A binder for this site has to cover exposed aromatic rings while also satisfying the mixed charges and bare loop backbone around them. Greasy side chains suit the rings, but a polar group buried without a partner carries a cost. The target is an MmcQ/YjbR family DNA-binding protein from Vagococcus, and the binder is a helical miniprotein of 67 residues.

Target sequence: MQVLINYGQSLPYAKVYHREDWDVYYFDIFGKMFGLLSPLASQDTTLSLKNTPEQNEEWRELYPDDIIPGFHLNKKHWNTIAIANETITEELLCQLIKISYSLVCQNLKKEQKQLIAKVTEDE

Starting binder: QNLITPEELAERIRRRIRIWLRMVAEARANPDLAEDINISPEDFMEELMAVVRKVLERNRAAARARQ

Here is the predicted structure of the unmutated complex.
Amino acid sequence: MQVLINYGQSLPYAKVYHREDWDVYYFDIFGKMFGLLSPLASQDTTLSLKNTPEQNEEWRELYPDDIIPGFHLNKKHWNTIAIANETITEELLCQLIKISYSLVCQNLKKEQKQLIAKVTEDE
Amino acid sequence: QNLITPEELAERIRRRIRIWLRMVAEARANPDLAEDINISPEDFMEELMAVVRKVLERNRAAARARQ
């Protein structure tokens, strides 16, 4: 759980913080949501992420017991992943976090995209 | 030992309803979230019932393990 929070926080300009009103860790890029993580490790701990509709369906076919259409979210654009049983590795979850971040970044304002691009150039 | 009481189940249900209603309210006020949040009462009911079934299945499994 902390690995996922730390990874999300490491992405350029991304912020991960607890939202009391929704009782989740909210993955935020310039005010846009790119992920939701259950606040406590439990048997019900989930990670919700954005992906293309085609990829979301493919992941659900591969992990039908662990990945469902977005819980309380747009079912075309979001999946919800059960993470407590560790069937899906932290490595893969971080890759999916990166994909969600990148897709949401495509909808940012031009100035915001330029800020992110500048951080990437400083590699 | 890990059995859920009726009171605990009821509280989990109430909490999910409160949280979902807060998400709905924000979706109505914020165009950026309107595309992401599902405000369908029908979908919410299906999702809630899936949670309840999982909790009850967990109770049955715990009861069997104690025998």

Every structure and outcome here is a computed prediction, not a laboratory measurement.

In the starting model, the binder's first helix lies across the target's Trp22, Phe71 and His72. Its second helix and the following loop reach the target's Lys50, Trp78 and the backbone from His72 to Asn74, while its third meets the target's Phe71, His72 and Lys75. Each candidate is compared with the baseline, the best design so far.

## Candidate 1: Two arginines

Arg16Lys + Arg22Leu alters the first helix, where Arg16 rests on the target's Phe71 and Arg22 hydrogen-bonds to the backbone of the target's Asp21. The candidate scores level with the baseline, which stays. Lys16 finds no steady partner, and Leu22 touches Asp21 without the hydrogen bond, so neither arginine seems essential.

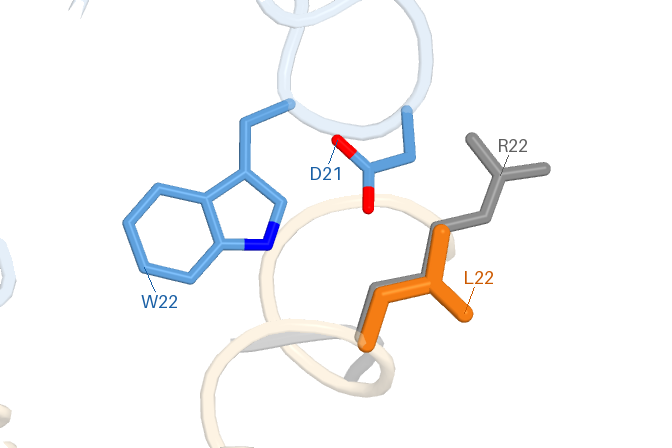
Arg22Leu beside the target's Asp21 and Trp22, with the old side chain gray, the new one orange and target residues blue. Dashes in these pictures mark polar contacts in a single prediction; the description keeps to bonds found in a majority of the models.

## Candidate 2: The second and third helices

Leu33Ala + Asp43Arg + Phe44Trp replaces a leucine lying on the target's Trp22 and Met33, an aspartate against its Lys75 and a phenylalanine on its His72. This scores below the baseline. Trp44 hydrogen-bonds to His72, but Ala33 and Arg43 make no steady contact, and the first helix loses packing on Phe71 and His72. The lost hydrophobic cover may outweigh the new bond.

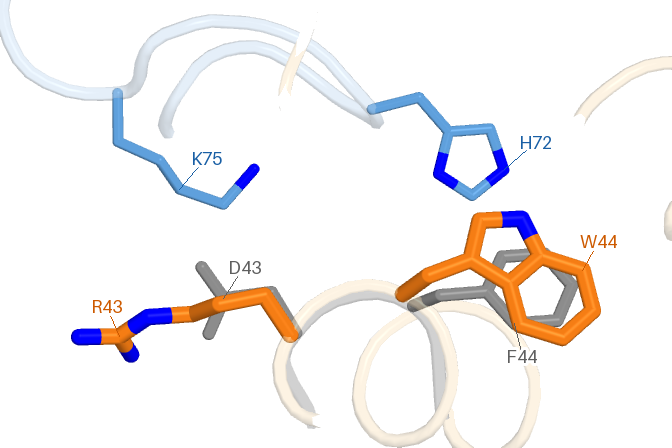
Phe44Trp and Asp43Arg with the target's His72 and Lys75.

## Candidate 3: Along the first helix

In Arg22Phe + Met23Leu + Glu26Asn, the outgoing residues touch the target's Asp21, its Trp22 and His72, and its Arg19 and Trp22, respectively. The result is far below the baseline. The binder shifts as Phe22 settles among the target's Arg19, Trp22, Val24 and Tyr26, and Leu23 meets its Leu36 and His72. Asn26 loses the Arg19 salt bridge, and the binder's Ile19 and Ile37 leave Trp22. The new packing apparently comes at the expense of the original fit.

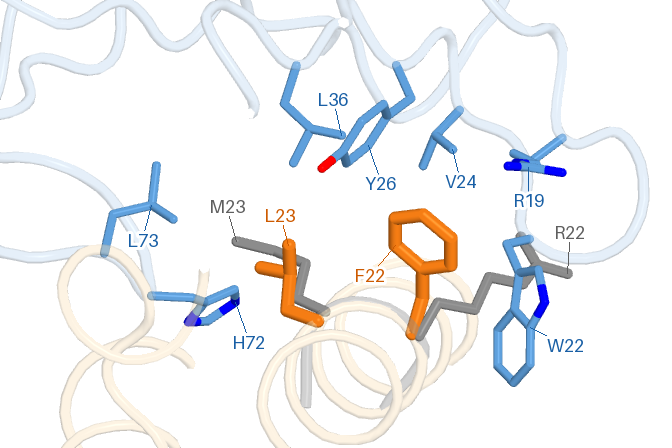
Arg22Phe and Met23Leu, with the old binder laid onto the new pose, near the target's Arg19, Trp22, Val24, Tyr26, Leu36 and His72.

## Candidate 4: Around the target's histidine

Met23Phe + Asn38Gln + Glu47Arg changes three residues that touch the target's His72. Asn38 pairs with it backbone to backbone, while Glu47 hydrogen-bonds to its backbone and side chain, packs on the target's Phe71 and forms a salt bridge with its Lys75. The candidate scores far below the baseline. Phe23 keeps methionine's partners and Gln38 keeps the backbone pairing, but Arg47 retains only Phe71. Losing the acid's polar network is a plausible cause.

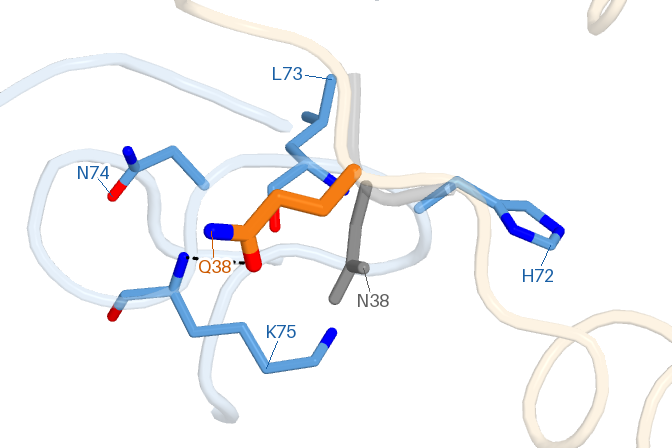
Asn38Gln beside the target's His72, Leu73, Asn74 and Lys75.

## Candidate 5: Two glutamates

Glu35Tyr + Glu47Lys replaces one acid whose backbone bonds to the target's Asn74 and another that links its His72 and Lys75. The score falls far below the baseline. Tyr35 keeps the backbone bond and adds contact with the target's His77, whereas Lys47 packs on Phe71 and His72 with no polar bonds. A positive charge probably sits badly so near Lys75.

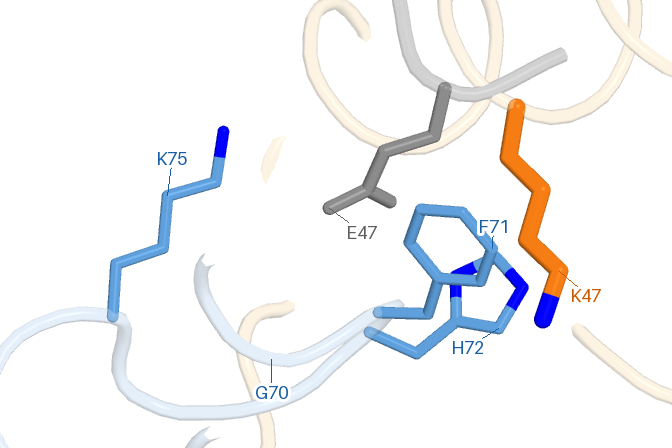
Glu47Lys with the target's Gly70, Phe71, His72 and Lys75.

## Candidate 6: One change per helix

Arg12Tyr + Leu33Ala + Glu47Arg swaps an arginine that grazes the target's Asp44, the leucine on its Trp22 and Met33, and the acid at its His72 and Lys75. It lands far below the baseline. Tyr12 and Ala33 lack steady partners, and Arg47 touches only the target's Phe71. The binder's Asp43 now pairs with Lys75, which seemingly cannot make up for the losses.

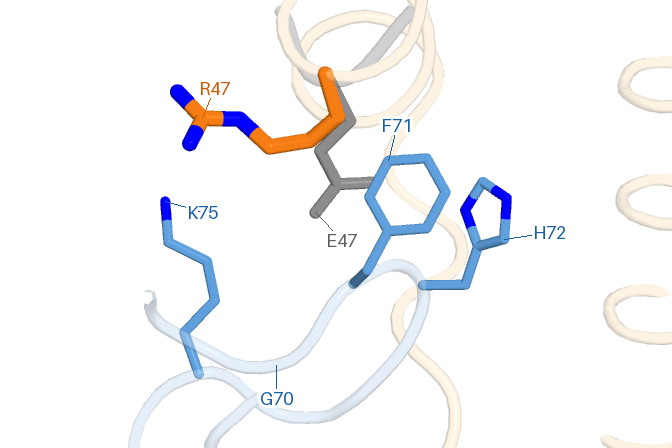
Glu47Arg with the target's Gly70, Phe71, His72 and Lys75.

## Candidate 7: Nonpolar side chains for acids

Glu26Leu + Glu47Met changes the binder's salt-bridge partners for the target's Arg19 and Lys75. This candidate scores far below the baseline. The prediction settles on no reliable arrangement, so there are no new contacts to interpret, though neither replacement could form a salt bridge.

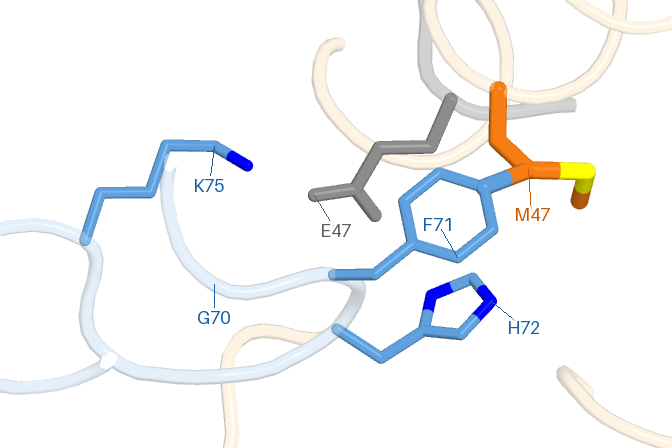
Glu47Met with the target's Gly70, Phe71, His72 and Lys75.

## Candidate 8: A leucine and two tyrosines

Arg22Leu + Asn38Tyr + Glu47Tyr alters residues touching the target's Asp21, its His72 and Leu73, and its Phe71, His72 and Lys75, respectively. The combination scores below the baseline. Leu22 stays on Asp21, and Tyr38 adds a backbone bond to Leu73 and packs on Lys75. Tyr47 keeps only Phe71. The gains at binder position 38 may partly cushion the loss of the acid.

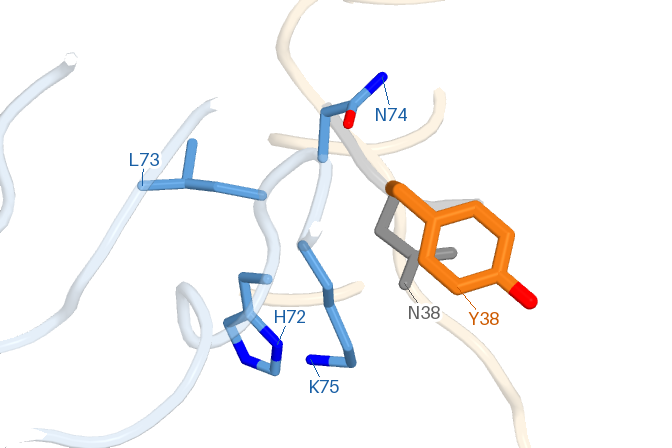
Asn38Tyr beside the target's His72, Leu73, Asn74 and Lys75.

## Candidate 9: An amide and a longer acid

Arg16Gln + Asp36Glu replaces the arginine on the target's Phe71 and an aspartate that touches its Met33 and bonds to its Lys50, Asn74 and Trp78. The candidate scores above the baseline and takes its place. Gln16 hydrogen-bonds to the target's His72, while Glu36 keeps all three polar links and gives up Met33. The new bond or the acid's longer reach could be responsible, but the pairing leaves the credit unresolved.

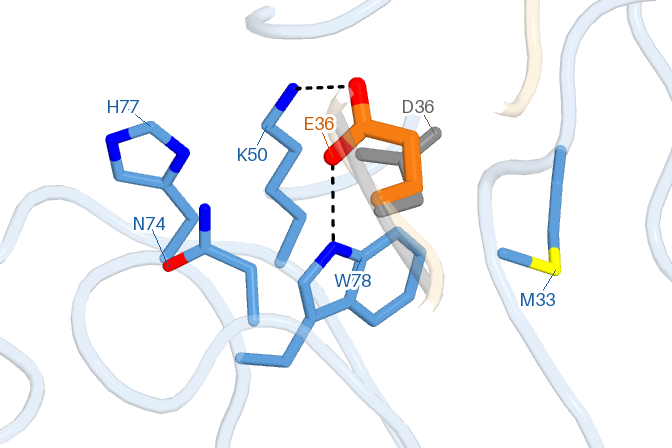
Asp36Glu among the target's Met33, Lys50, Asn74, His77 and Trp78.

## Candidate 10: Three packing positions

Ile19Met + Asp43Met + Val51Ala changes residues resting on the target's Trp22, Lys75 and Phe71, respectively. It scores about the same as the baseline and is not kept. All three contacts survive, and Met19 also reaches the target's Val24 and His72. However, the binder's Leu33 leaves the target's Met33 and its Ile37 leaves Trp22, so gains and losses may cancel.

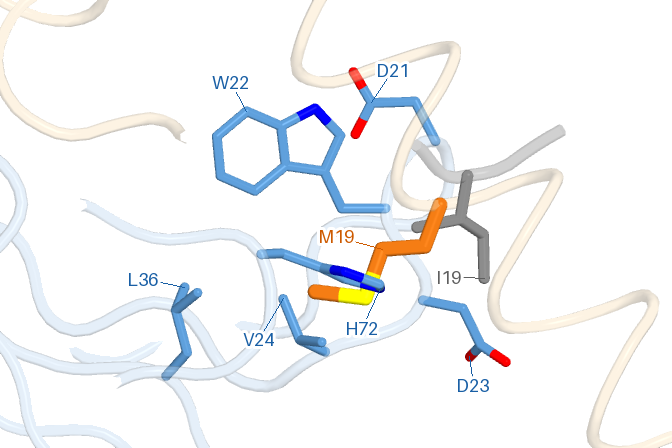
Ile19Met near the target's Asp21, Trp22, Asp23, Val24, Leu36 and His72.

## Candidate 11: Along the third helix

Glu47Leu + Lys54Arg replaces the acid bonded to the target's His72 and Lys75 and a lysine paired with its Asp44. The outcome is far below the baseline. Arg54 preserves its salt bridge, while Leu47 packs on Phe71 and His72 without polar bonds. Since leucine is neutral, the trouble at binder position 47 appears to go beyond charge repulsion.

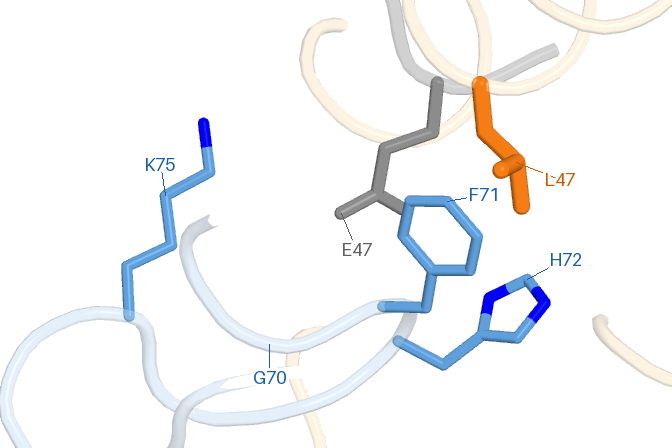
Glu47Leu with the target's Gly70, Phe71, His72 and Lys75.

## Candidate 12: Three conservative changes

Arg15Lys + Glu47Asp + Val51Leu alters the partner of the target's Asp23, the acid at its His72 and Lys75, and a valine on its Phe71. This scores above the baseline and becomes the new one, carrying Gln16 and Glu36 along. Lys15 keeps its salt bridge. Asp47 loses the bond to the His72 side chain but holds that residue's backbone and Lys75. Leu51 stays on Phe71, joined by the binder's Gln16. A snugger fit around that ring may help, though no change is tested alone.

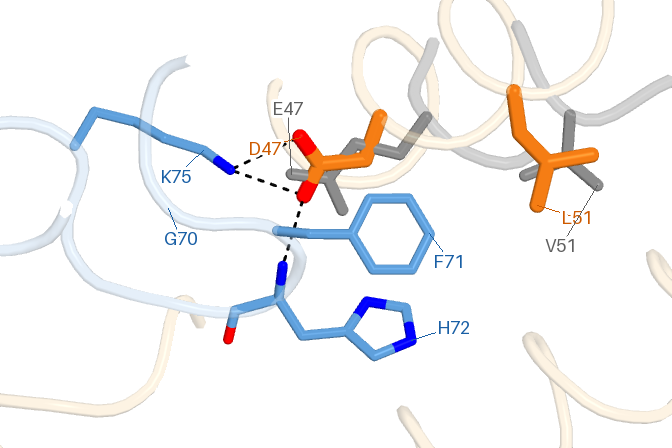
Glu47Asp and Val51Leu with the target's Gly70, Phe71, His72 and Lys75.

## Candidate 13: Three polar positions

Gln16Thr + Glu26Val + Arg58His replaces residues touching the target's Phe71 and His72, its Arg19, and its Gln43 and Asp44, respectively. The score matches the baseline closely, and the baseline stays. Thr16 keeps both partners, Val26 packs on the target's Trp22, and His58 has no steady contact. Two salt bridges disappear, perhaps offset by the packing and by removing an acid near the target's Asp21.

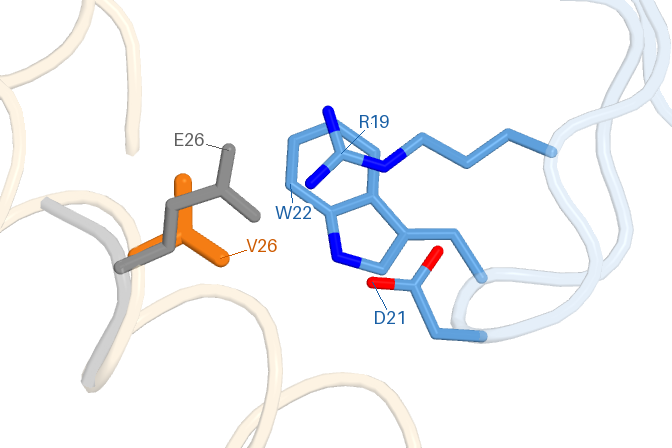
Glu26Val beside the target's Arg19, Asp21 and Trp22.

## Candidate 14: The binder's loop

Asn38Ser + Ser40Asn changes the residue lying along the target's His72 and Leu73 and a neighbor with no steady partner. It scores on a par with the baseline and is set aside. Ser38 keeps the backbone pairing with His72 and the contact with Leu73, while Asn40 stays free. A backbone bond needs no particular side chain, which may explain the tolerance.

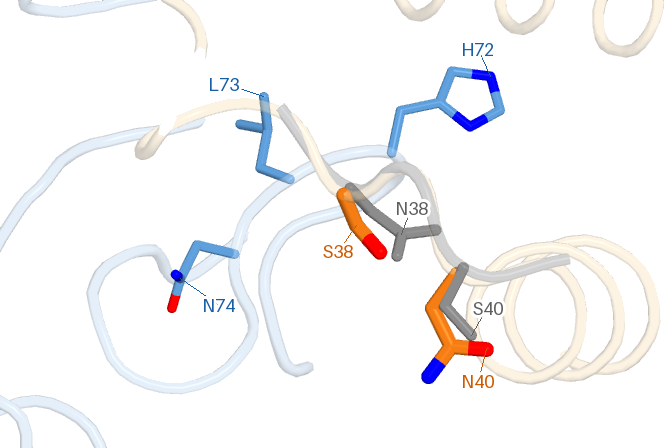
Asn38Ser and Ser40Asn near the target's His72, Leu73 and Asn74.

## Candidate 15: Two phenylalanines

Ile37Phe + Leu51Phe enlarges side chains resting on the target's Trp22 and Phe71. The pair scores far below the baseline. Both contacts persist, and Phe37 also reaches the target's Met33 and Leu73. Yet the binder's Asp32 loses its salt bridge to the target's Lys32, and its Leu33 leaves Trp22. The added bulk may push the second helix out of place.

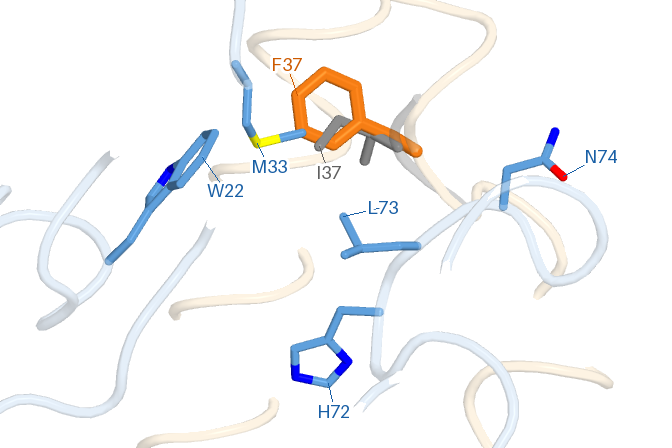
Ile37Phe among the target's Trp22, Met33, His72, Leu73 and Asn74.

## Candidate 16: Moving negative charge

Gln1Glu + Glu26Val + Asp47Ser changes a glutamine bonded to the target's Gln43 and the acids paired with its Arg19 and Lys75. It comes in far below the baseline. Glu1 loses contact and Val26 again packs on the target's Trp22. Ser47 hydrogen-bonds to Lys75 but lacks both the salt bridge and the bond to the target's His72 backbone. Because Val26 was tolerated in candidate 13, Ser47 is the likelier cause.

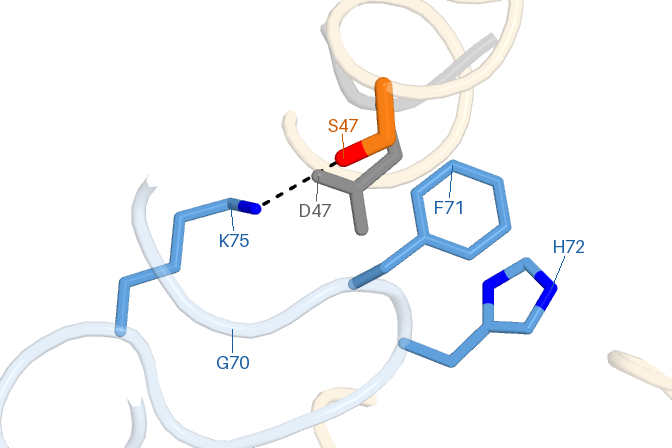
Asp47Ser with the target's Gly70, Phe71, His72 and Lys75.

## Candidate 17: Beside the target's tryptophan

Arg22His + Met23Ala + Glu26Arg replaces residues touching the target's Asp21, its Trp22 and His72, and its Arg19, respectively. The candidate scores far below the baseline. His22 loses the backbone bond to Asp21, and Ala23 reaches only Trp22. Arg26 pairs with Asp21 but brings positive charge close to Arg19. That repulsion and the thinner packing could both contribute.

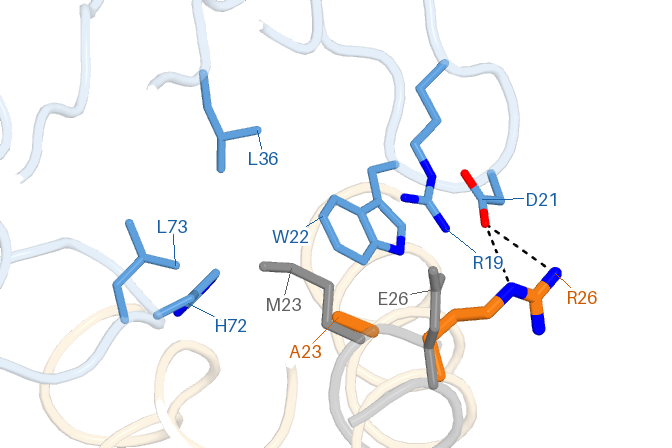
Glu26Arg and Met23Ala near the target's Arg19, Asp21, Trp22, Leu36, His72 and Leu73.

## Candidate 18: The first helix and the loop

Lys15Arg + Gln16Pro + Asn38Ser alters residues contacting the target's Asp23, its Phe71 and His72, and its His72 and Leu73, respectively. This scores below the baseline, which stays. Arg15 keeps the salt bridge, Pro16 touches both rings and Ser38 holds the backbone pairing, so contacts explain little. Proline may strain the helix, or the return to arginine may undo an earlier gain.

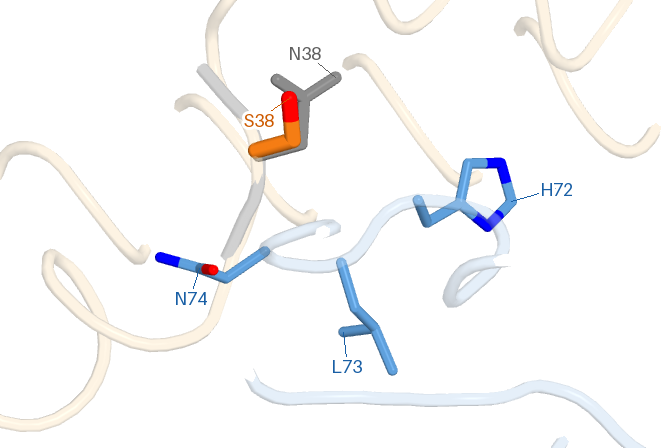
Asn38Ser beside the target's His72, Leu73 and Asn74.

## What the target asks of a binder

The best design is candidate 12, carrying Arg15Lys + Arg16Gln + Asp36Glu + Glu47Asp + Val51Leu. It scores far above the starting binder and has a confidently predicted interface.

Final binder: QNLITPEELAERIRKQIRIWLRMVAEARANPDLAEEINISPEDFMEDLMALVRKVLERNRAAARARQ

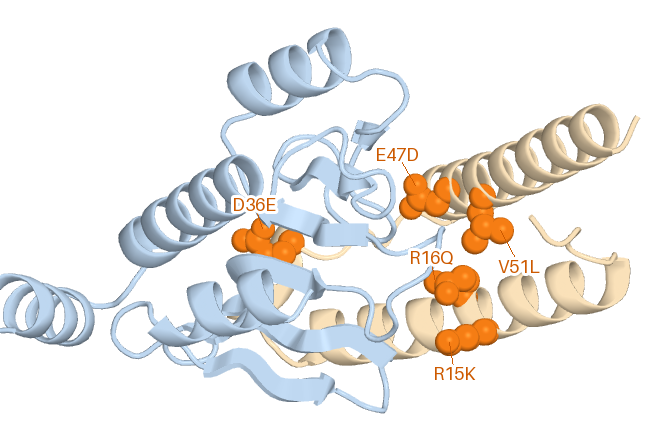
The whole final complex, with the target pale blue, the binder pale orange and side chains that differ from the start as orange spheres.

Most clearly, the predictions favor an acid at binder position 47, where it can bond to the target's His72 backbone and pair with its Lys75. Every candidate with a basic or neutral residue there scores lower, although each carries other changes too. The best design has a second acid, Glu36, holding the target's Lys50 and Trp78, and its backbone at 35, 36 and 38 bonds to the target's Asn74 and His72.

Around these anchors, the models favor moderately sized hydrophobic residues: the binder's Ile19, Met23, Leu33 and Ile37 on the target's Trp22, and Leu51 on its Phe71. The binder's Trp20 and Phe44 cover His72, a neutral polar residue suits position 16, and a base at 15 meets the target's Asp23. Binder positions 22, 26, 38 and 58 tolerate some substitutions.

The predictions argue against losing the acid at 47 and, more tentatively, against alanine at 23 or 33, arginine at 26, proline at 16, and phenylalanine at 22 or at both 37 and 51. They favor small adjustments that preserve the polar anchors over larger side chains that gain contacts while displacing their neighbors.